The starting design was a 63-residue minibinder against pseudaminic acid cytidylyltransferase from Pseudomonadota. Structures and binding effects here are all computed predictions, with no experimental measurements behind them.

Target sequence: MKPVAIIPARGGSKRLPRKNILLLDGKSLLARVIDCCQNSELFGEVIVSTEDDEIVEIAKDAGAYVHVRSPSLAQDRSTVVEVCEDVLINSSYDFFCCVYATAAMLTPATLQKSFERFISNPDVNVVMGVSSYNYSPVQALKVDYNGKAEVLLPEYLGVQSQFQPKLRVSNGTFCWGRKESFLKEKTFYSNKLCVFDVPEDEVCDLDTPADYEMLLAKYKNKFS

Starting binder: MKVRIFVKAGESAEDFEALLDRYARYFGSDDSPSGRRFRAFLEEIRREFERRGSARFSQRFDD

Predicted complex (target, then binder):
Amino acid sequence: MKPVAIIPARGGSKRLPRKNILLLDGKSLLARVIDCCQNSELFGEVIVSTEDDEIVEIAKDAGAYVHVRSPSLAQDRSTVVEVCEDVLINSSYDFFCCVYATAAMLTPATLQKSFERFISNPDVNVVMGVSSYNYSPVQALKVDYNGKAEVLLPEYLGVQSQFQPKLRVSNGTFCWGRKESFLKEKTFYSNKLCVFDVPEDEVCDLDTPADYEMLLAKYKNKFS
Amino acid sequence: MKVRIFVKAGESAEDFEALLDRYARYFGSDDSPSGRRFRAFLEEIRREFERRGSARFSQRFDD
């Protein structure tokens, strides 16, 4: 059975206005993600879920299925999880991939390889795209309003780096999931979670204007 | 054109019609054959909404 791709793409974003439709070499981030999903040849449908007129037009032009969000899901507080639940609950698909609208450097090959890991591990509920940290958070401090601090992970205080845990973080690319377990757990942080290390040149975790400038530089470096 | 319409359980008639109006503006506003087929599809969705009462459903349009 083919999986379904779900691309949540709301029109608003607080720290980076219109981030899903920013341009990268003349083409919107969203259009690049749609094309990546389609070119992977994995999916029965590629569905863009949005409330935004311009995003509807981009998704239509790129040949994706368009889901126009209900007024209740168009709120700023709606989550990616809620969008995925709405798509899945009436769907015949057993498997899905939630792909972030801003993951514009992602490749079809990475989707194919991550799907193979997902389908090869039937006991895993989620395969999550991840990255290593630039600076390990093992010595992280929790800081209150007044600047007072506590060690977040006291068990690793004084532990040599070779004995510290290997840490990963979700990098705003994708999550593979199973319909049945996702509707029960209602989270990508499943108790049966596996990760997929996304190649660094395919990652663009986009939250701020500075992140967008880094994306432009990364693209130019890779393709010039 | 490719469209998925999802109607949640307990959707009010007012919210349902607002949803269909948005789809009609995006996909059913012209006199093309595709626009006319889409408007007919929306009438099918209205009949399904009435038939199902408060039950949720999903329909696909692929033209």
């Amino acid at each position: 059975m083919k999986p379904v791709a779900i691309i949540p793409a709301r029109g608003g974003s607080k720290r980076l206005p219109r981030k899903n439709i920013l341009l990268l070499d003349g083409k919107s981030l969203l259009a690049r993600v749609i094309d990546c999903c389609q070119n992977s040849e994995l999916f029965g449908e590629v569905i863009v879920s949005t409330e935004d007129d311009e995003i509807v037009e981009i998704a239509k032009d790129a040949g994706a299925y368009v889901h126009v969000r209900s007024p209740s899901l168009a709120q700023d507080r709606s989550t990616v999880v809620e969008v995925c639940e709405d798509v899945l609950i009436n769907s015949s698909y057993d498997f899905f991939c939630c792909v972030y609208a801003t993951a514009a450097m992602l490749t079809p090959a990475t989707l194919q390889k991550s799907f193979e890991r997902f389908i090869s591990n039937p006991d895993v509920n989620v395969v999550m795209g991840v990255s290593s940290y630039n600076y390990s958070p093992v010595q992280a401090l929790k800081v209150d309003y007044n600047g007072k601090a506590e060690v977040l992970l006291p068990e690793y205080l004084g532990v040599q780096s070779q004995f510290q845990p290997k840490l990963r973080v979700s990098n705003g690319t994708f999550c593979w999931g199973r319909k049945e377990s996702f509707l029960k757990e209602k989270t990508f942080y499943s108790n049966k979670l596996c990760v997929f290390d996304v190649p660094e040149d395919e990652v663009c975790d986009l939250d701020t204007p500075a992140d967008y400038e880094m994306l432009l530089a990364k693209y130019k470096n890779k393709f010039s | 054109m490719k469209v998925r319409i999802f109607v949640k359980a307990g959707e009010s008639a007012e919210d349902f019609e607002a949803l269909l109006d948005r789809y009609a503006r995006y996909f059913g506003s012209d006199d093309s054959p595709s626009g006319r087929r889409f408007r007919a599809f929306l009438e099918e969705i209205r009949r399904e909404f009435e038939r199902r009462g408060s039950a949720r459903f999903s329909q696909r349009f692929d033209d």

The binder's first strand ran alongside a target strand, with Lys2 and Arg4 making backbone hydrogen bonds to the target's Val66. Its first helix laid Arg22, Tyr23, Tyr26 and Phe27 over a patch that included the target's Asp53, Val56 and Val68, while its second strand reached the target's Glu45, Tyr65 and Asn90. Each variant was compared with the template, meaning the best design up to that point.

## Variant 1: V3W

Val3, in the binder's first strand, only grazed the target's Tyr65 and Val66. V3W yielded a looser predicted binder, and no reliable bound arrangement emerged. Side chains alternate sides along a strand, so this one may face the binder's own core, where tryptophan could be too large.

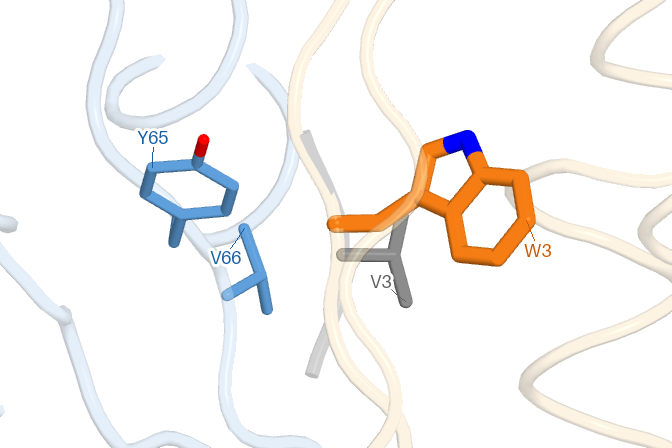
V3W near the target's Tyr65 and Val66, with the old side chain gray, the new one orange and target residues blue. Throughout, dashed lines are the polar contacts of just the one model drawn; a bond that most other predictions lack is treated as absent in the text.

## Variant 2: Y26M

The binder's helical Tyr26 hydrogen-bonded to the target's Asp53 and packed against Asp53, Val56 and Val68. The predicted effect of Y26M on binding was a reduction. Methionine still touched Asp53 and Val56 but lost the hydrogen bond and Val68, suggesting that a flexible hydrophobic chain could not stand in for the hydroxyl-tipped ring.

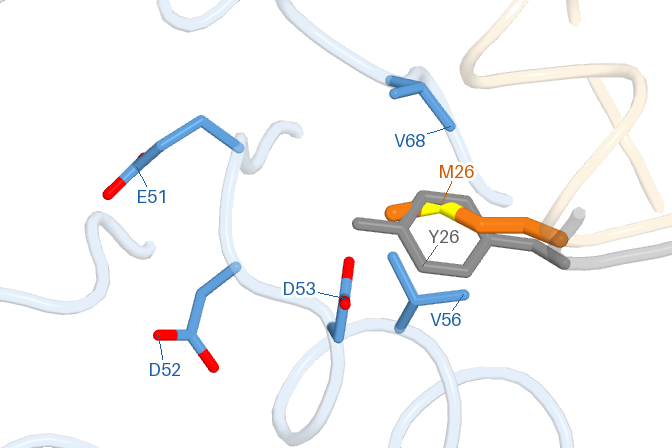
Y26M beside the target's Asp53, Val56 and Val68.

## Variant 3: F6Y

Phe6, on the binder's first strand, rested against the target's His67 and Val87. In the F6Y variant, the modelled interaction was essentially preserved, and the template stayed. Tyrosine kept both contacts and added a hydrogen bond to the Val87 backbone, which perhaps only repaid the cost of taking its hydroxyl out of water.

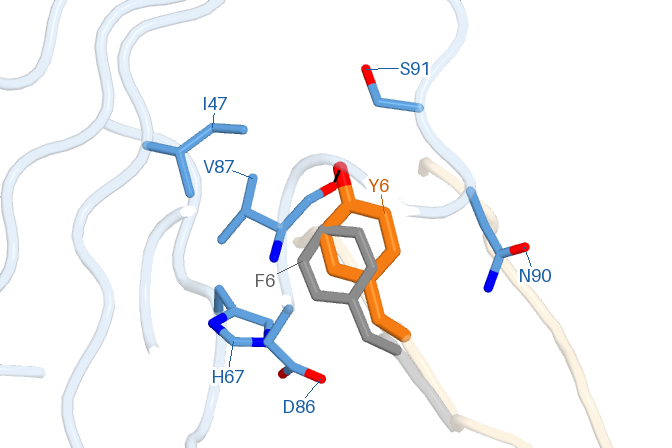
F6Y with the target's Ile47, His67, Val87 and Asn90.

## Variant 4: R56L

Arg56, in a binder loop, lay against the target's Ile89 and Asn90. Put simply, R56L was predicted to make the binder stick far less tightly. The complex could not be placed with confidence, so contacts offered no explanation. A branched hydrophobic side chain may have suited this loop poorly.

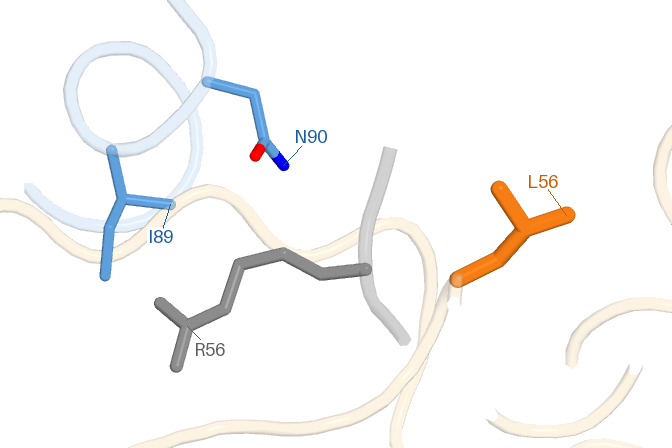
R56L laid onto the earlier design's pose, by the target's Ile89 and Asn90.

## Variant 5: R60F

From the binder's second strand, Arg60 formed a salt bridge with the target's Glu45 and packed on Tyr65. R60F was predicted to give a poorer binder than the template. No dependable pose was found, but phenylalanine cannot pair with a carboxylate, making the lost charge a plausible cause.

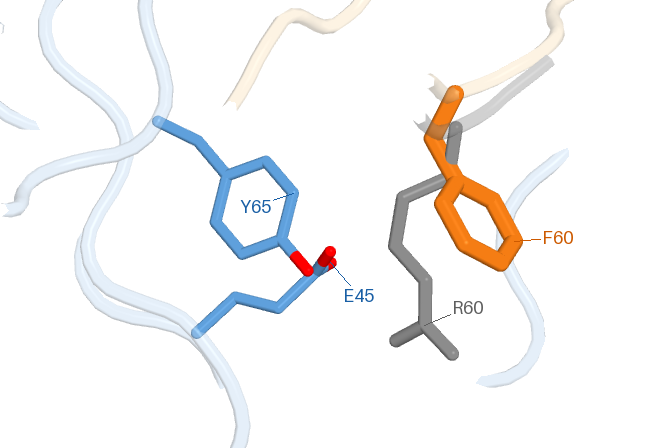
R60F next to the target's Glu45 and Tyr65.

## Variant 6: Y26G

This replacement removed the binder's Tyr26 side chain, which had spanned the target's Asp53, Val56 and Val68. Y26G yielded a looser binder in the prediction. Glycine made only a backbone hydrogen bond to the target's Lys60. The binder's Arg25 picked up a salt bridge to Asp53, apparently too little to offset the missing ring and glycine's tendency to destabilize helices.

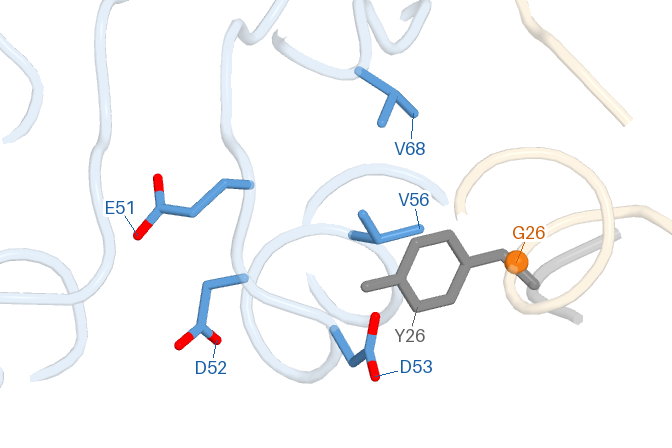
Y26G facing the target's Asp53, Val56 and Val68.

## Variant 7: K8R

Lys8, in the loop after the binder's first strand, hydrogen-bonded to the target's Ser72. The computed effect of K8R on binding was an improvement, and it became the template. Arginine instead packed on the target's Leu73 and Asp86 and formed a salt bridge with Asp86. Its longer reach and broad guanidinium group probably made that acid accessible.

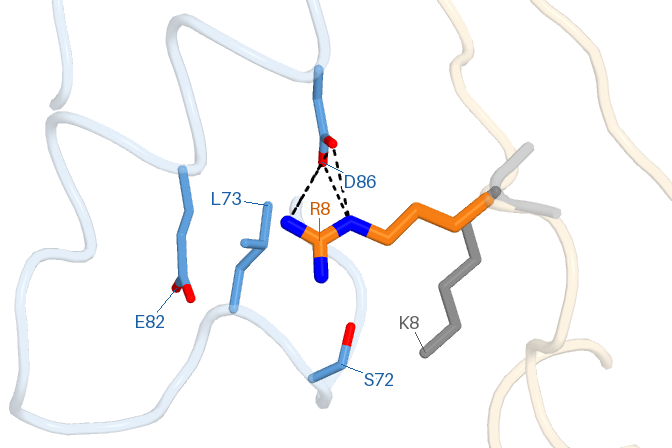
K8R among the target's Ser72, Leu73, Glu82 and Asp86.

## Variant 8: K2D

In the new template, the binder's Lys2 packed on the target's Ala64 and Tyr65, hydrogen-bonded to the Gly63 backbone and paired with Val66. In the K2D variant, the predicted interaction was greatly weakened, with no trustworthy pose. Aspartate is short, cannot donate a side-chain hydrogen bond and is a poor strand former, so it may have unsettled the strand pairing.

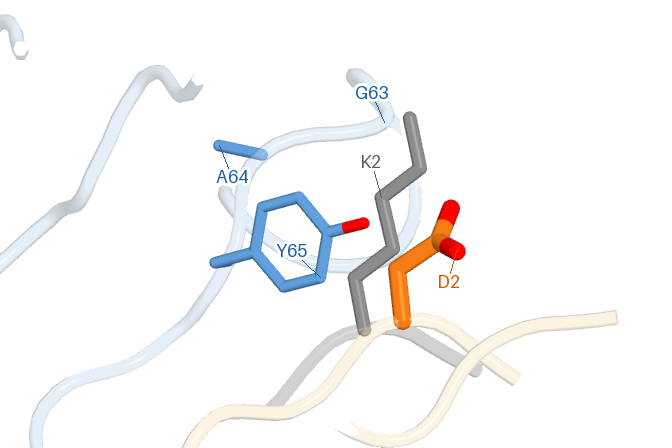
K2D alongside the target's Gly63, Ala64 and Tyr65.

## Variant 9: L19Y

Leu19, in the binder's first helix, touched the target's Val68 and Ser70. L19Y was predicted to make the binder stick less tightly. Tyrosine kept Ser70 but traded the packing on Val68 for a hydrogen bond to its backbone. Leucine's nonpolar fit against the valine was probably worth more.

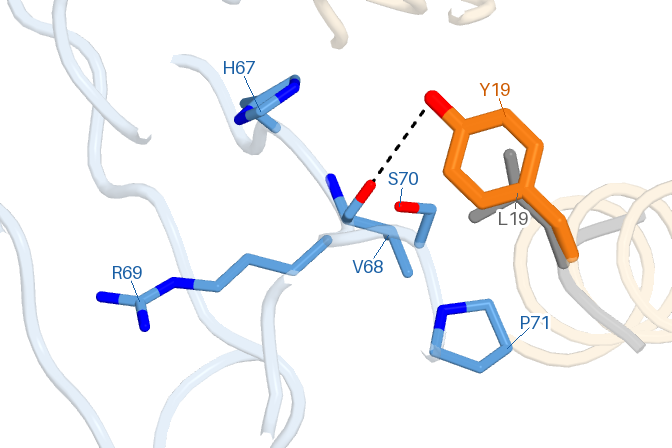
L19Y near the target's Val68, Arg69 and Ser70.

## Variant 10: R60F

This replacement came up again, now with K8R present and the binder's Arg60 still engaging the target's Glu45 and Tyr65. R60F was again computed to give a poorer binder than the template. Phenylalanine only brushed Glu45, and the binder's Phe6 moved from the target's His67 and Val87 to Ile89. Losing the salt bridge may have let the sheet shift.

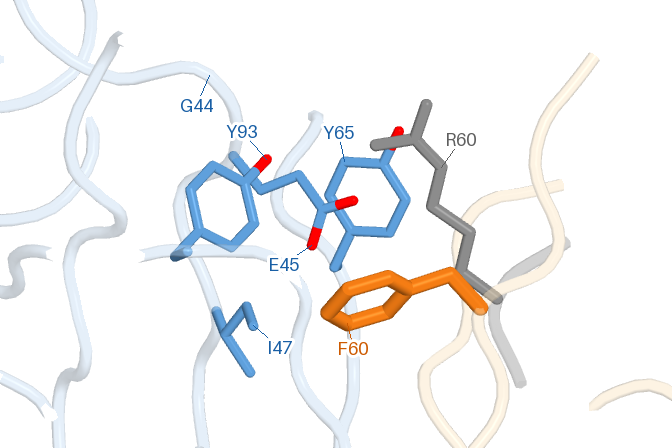
R60F with the target's Glu45, Ile47, Tyr65 and Tyr93.

## Variant 11: R60Y

Here tyrosine replaced the binder's Arg60, the partner of the target's Glu45 and Tyr65. R60Y yielded a looser predicted binder. The ring packed on Tyr65 but did not engage Glu45, suggesting that aromatic contact was no substitute for the charge pair.

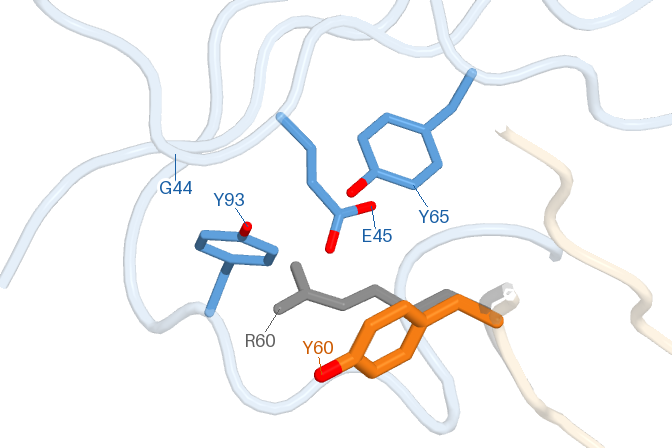
R60Y beside the target's Glu45, Tyr65 and Tyr93.

## Variant 12: Y26Q

The binder's Tyr26 still hydrogen-bonded to the target's Asp53 and covered Asp53, Val56 and Val68, while its backbone bonded to the target's Lys60. The effect of Y26Q on modelled binding was a reduction. Glutamine retained both hydrogen bonds and the Val56 contact, yet lost the packing on Asp53 and Val68. Every replacement here had lost Val68, pointing to the ring's coverage as important.

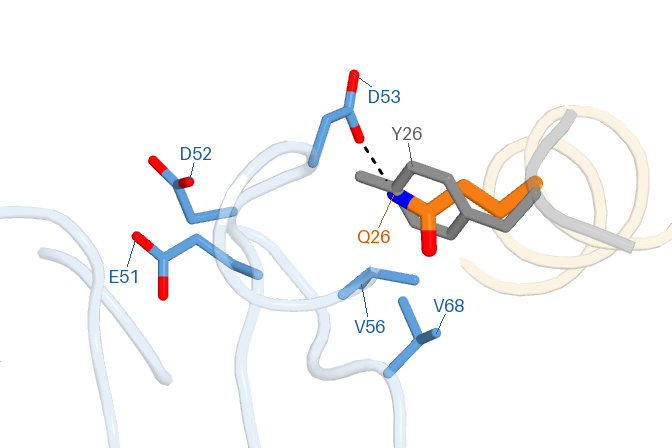
Y26Q against the target's Asp53, Val56 and Val68.

## Variant 13: R4Y

Arg4, in the binder's first strand, made a salt bridge to the target's Glu45 and paired with the Val66 backbone. In the R4Y variant, the predicted interaction was weakened. Tyrosine kept the pairing, packed on the target's Ile47, His67 and Val87, and hydrogen-bonded to the Val87 backbone. These gains seemingly could not cover the loss of the salt bridge and of the binder's Lys2 contacts with the target's Gly63 and Ala64.

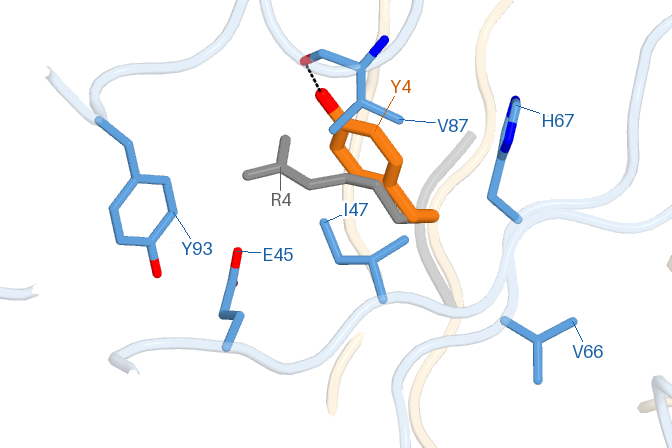
R4Y among the target's Glu45, Ile47, His67 and Val87.

## Variant 14: D62A

Asp62, on the binder's second strand, both touched and hydrogen-bonded to the target's Tyr65. Put simply, D62A was predicted to leave the binder sticking about as before, and it was not adopted. Alanine still touched Tyr65, and the binder's Arg60 now supplied a hydrogen bond to it, which may have compensated.

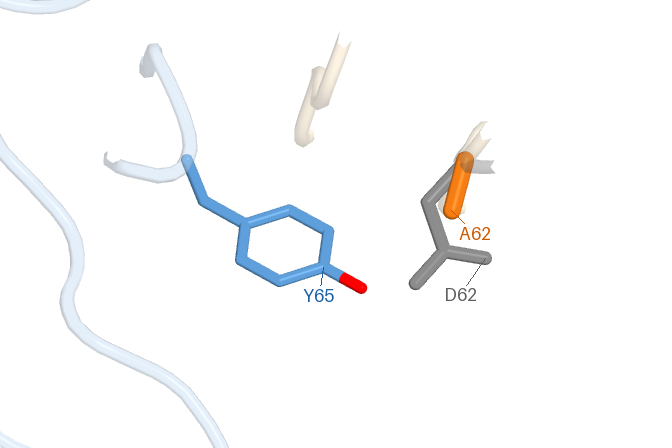
D62A next to the target's Tyr65.

## Variant 15: F6M

The template's Phe6 sat against the target's His67 and Val87. F6M was predicted to give a better binder, and it joined K8R in the template. Methionine held both contacts and also reached the target's Asn90, although the binder's Arg8 lost its salt bridge to the target's Asp86. A flexible chain may have fitted this surface better than either aromatic ring.

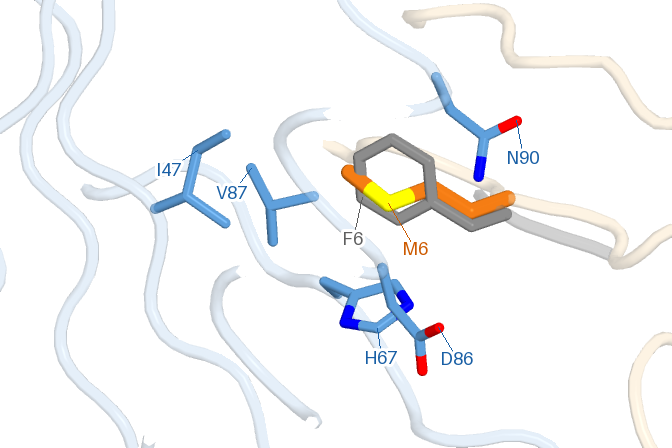
F6M with the target's Ile47, His67, Val87 and Asn90.

## Variant 16: L19A

In this template, the binder's Leu19 packed on the target's Val68. L19A yielded a far looser predicted binder. Alanine kept no consistent contact with the target. Taken with L19Y, this suggested a need for a medium-sized hydrophobic side chain, which may also support the binder's own helix packing.

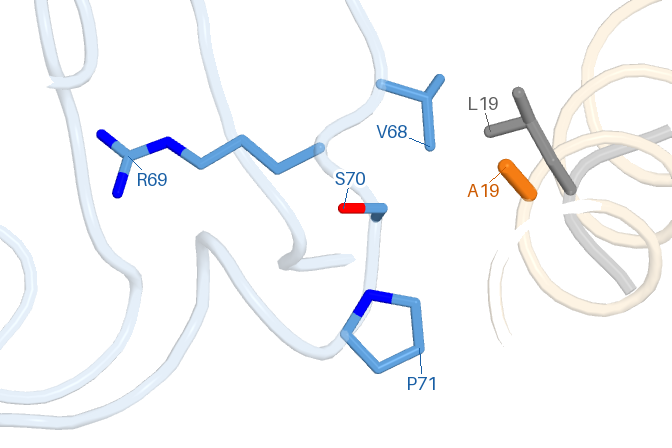
L19A near the target's Val68 and Ser70.

## Variant 17: R60N

The binder's Arg60 remained paired with the target's Glu45 and packed on Tyr65. The computed effect of R60N on binding was a large reduction. Asparagine scarcely reached either residue. Polarity alone was apparently insufficient without arginine's length and positive charge.

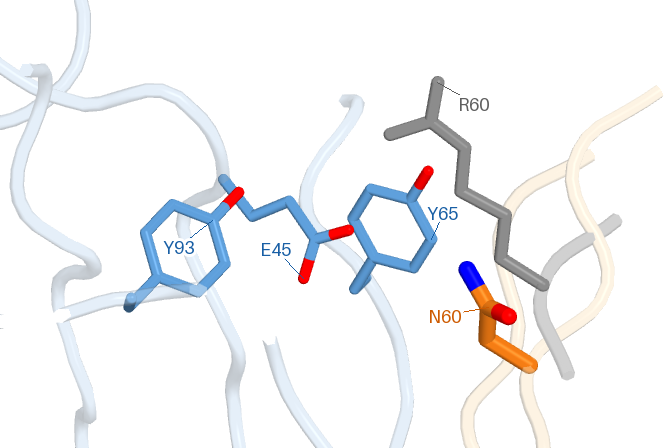
R60N by the target's Glu45, Tyr65 and Tyr93.

## Variant 18: R56G

The binder's loop residue Arg56 now touched only the target's Ile89. In the R56G variant, the predicted interaction was greatly strengthened, and the replacement was kept. Glycine merely skimmed the target's Asn90, while the binder's Arg8 regained its salt bridge to the target's Asp86. Direct contacts hardly explained so large a gain. Since leucine had fared badly here, albeit in an earlier template, glycine's backbone freedom or lack of bulk may have helped the loop settle.

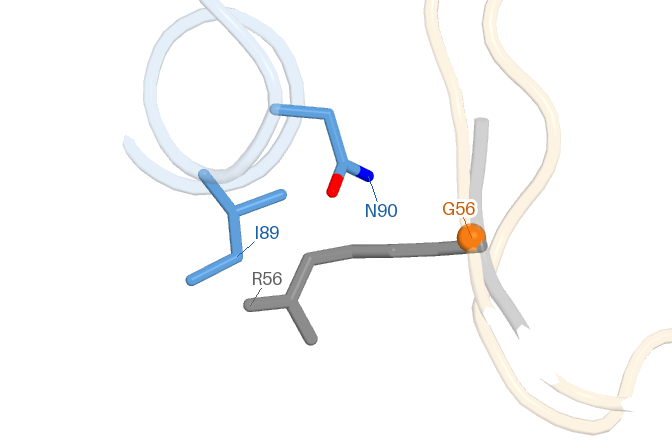
R56G beside the target's Ile89 and Asn90.

## The final design and what the target wants

The best design carried F6M, K8R and R56G. It was predicted to bind far better than the start, with a confidently modelled interface in which the binder's Met6 packed on the target's Ile47, His67 and Val87.

Final binder: MKVRIMVRAGESAEDFEALLDRYARYFGSDDSPSGRRFRAFLEEIRREFERRGSAGFSQRFDD

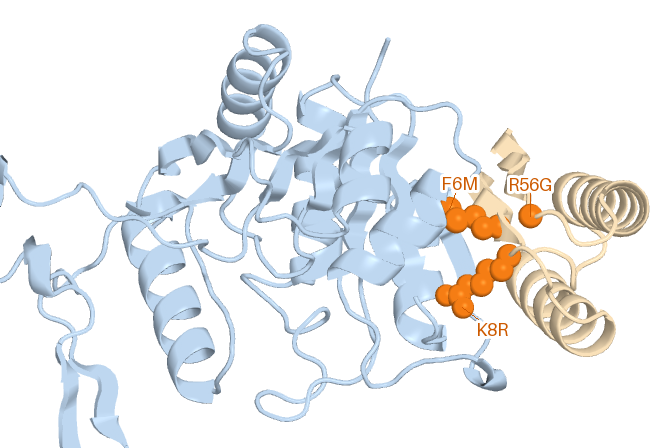
The whole final complex, with the target pale blue, the binder pale orange and side chains that differ from the start as orange spheres.

The predictions favored a binder strand paired with the target's Val66 backbone through positions 2 and 4, with long, positive side chains facing the target's acids: binder Arg4 and Arg60 for Glu45, and Arg8 for Asp86. Lysine was preferred to aspartate at binder position 2.

On the helix, they favored covering the target's Val56 and Val68, with binder Leu19 on Val68 and Tyr26 spanning both while bonding to the target's Asp53. The binder's Arg22, Tyr23 and Phe27 shared this patch but were never varied. Methionine suited binder position 6, glycine suited the loop at 56, and position 62 tolerated alanine.

The changes to avoid, by these predictions, were neutral residues at binder positions 4 and 60, smaller side chains at 26, alanine or tyrosine at 19, tryptophan at 3 and leucine at 56. New hydrogen bonds or aromatic contacts did not pay when they cost a salt bridge to the target's Glu45 or the packing on its Val68.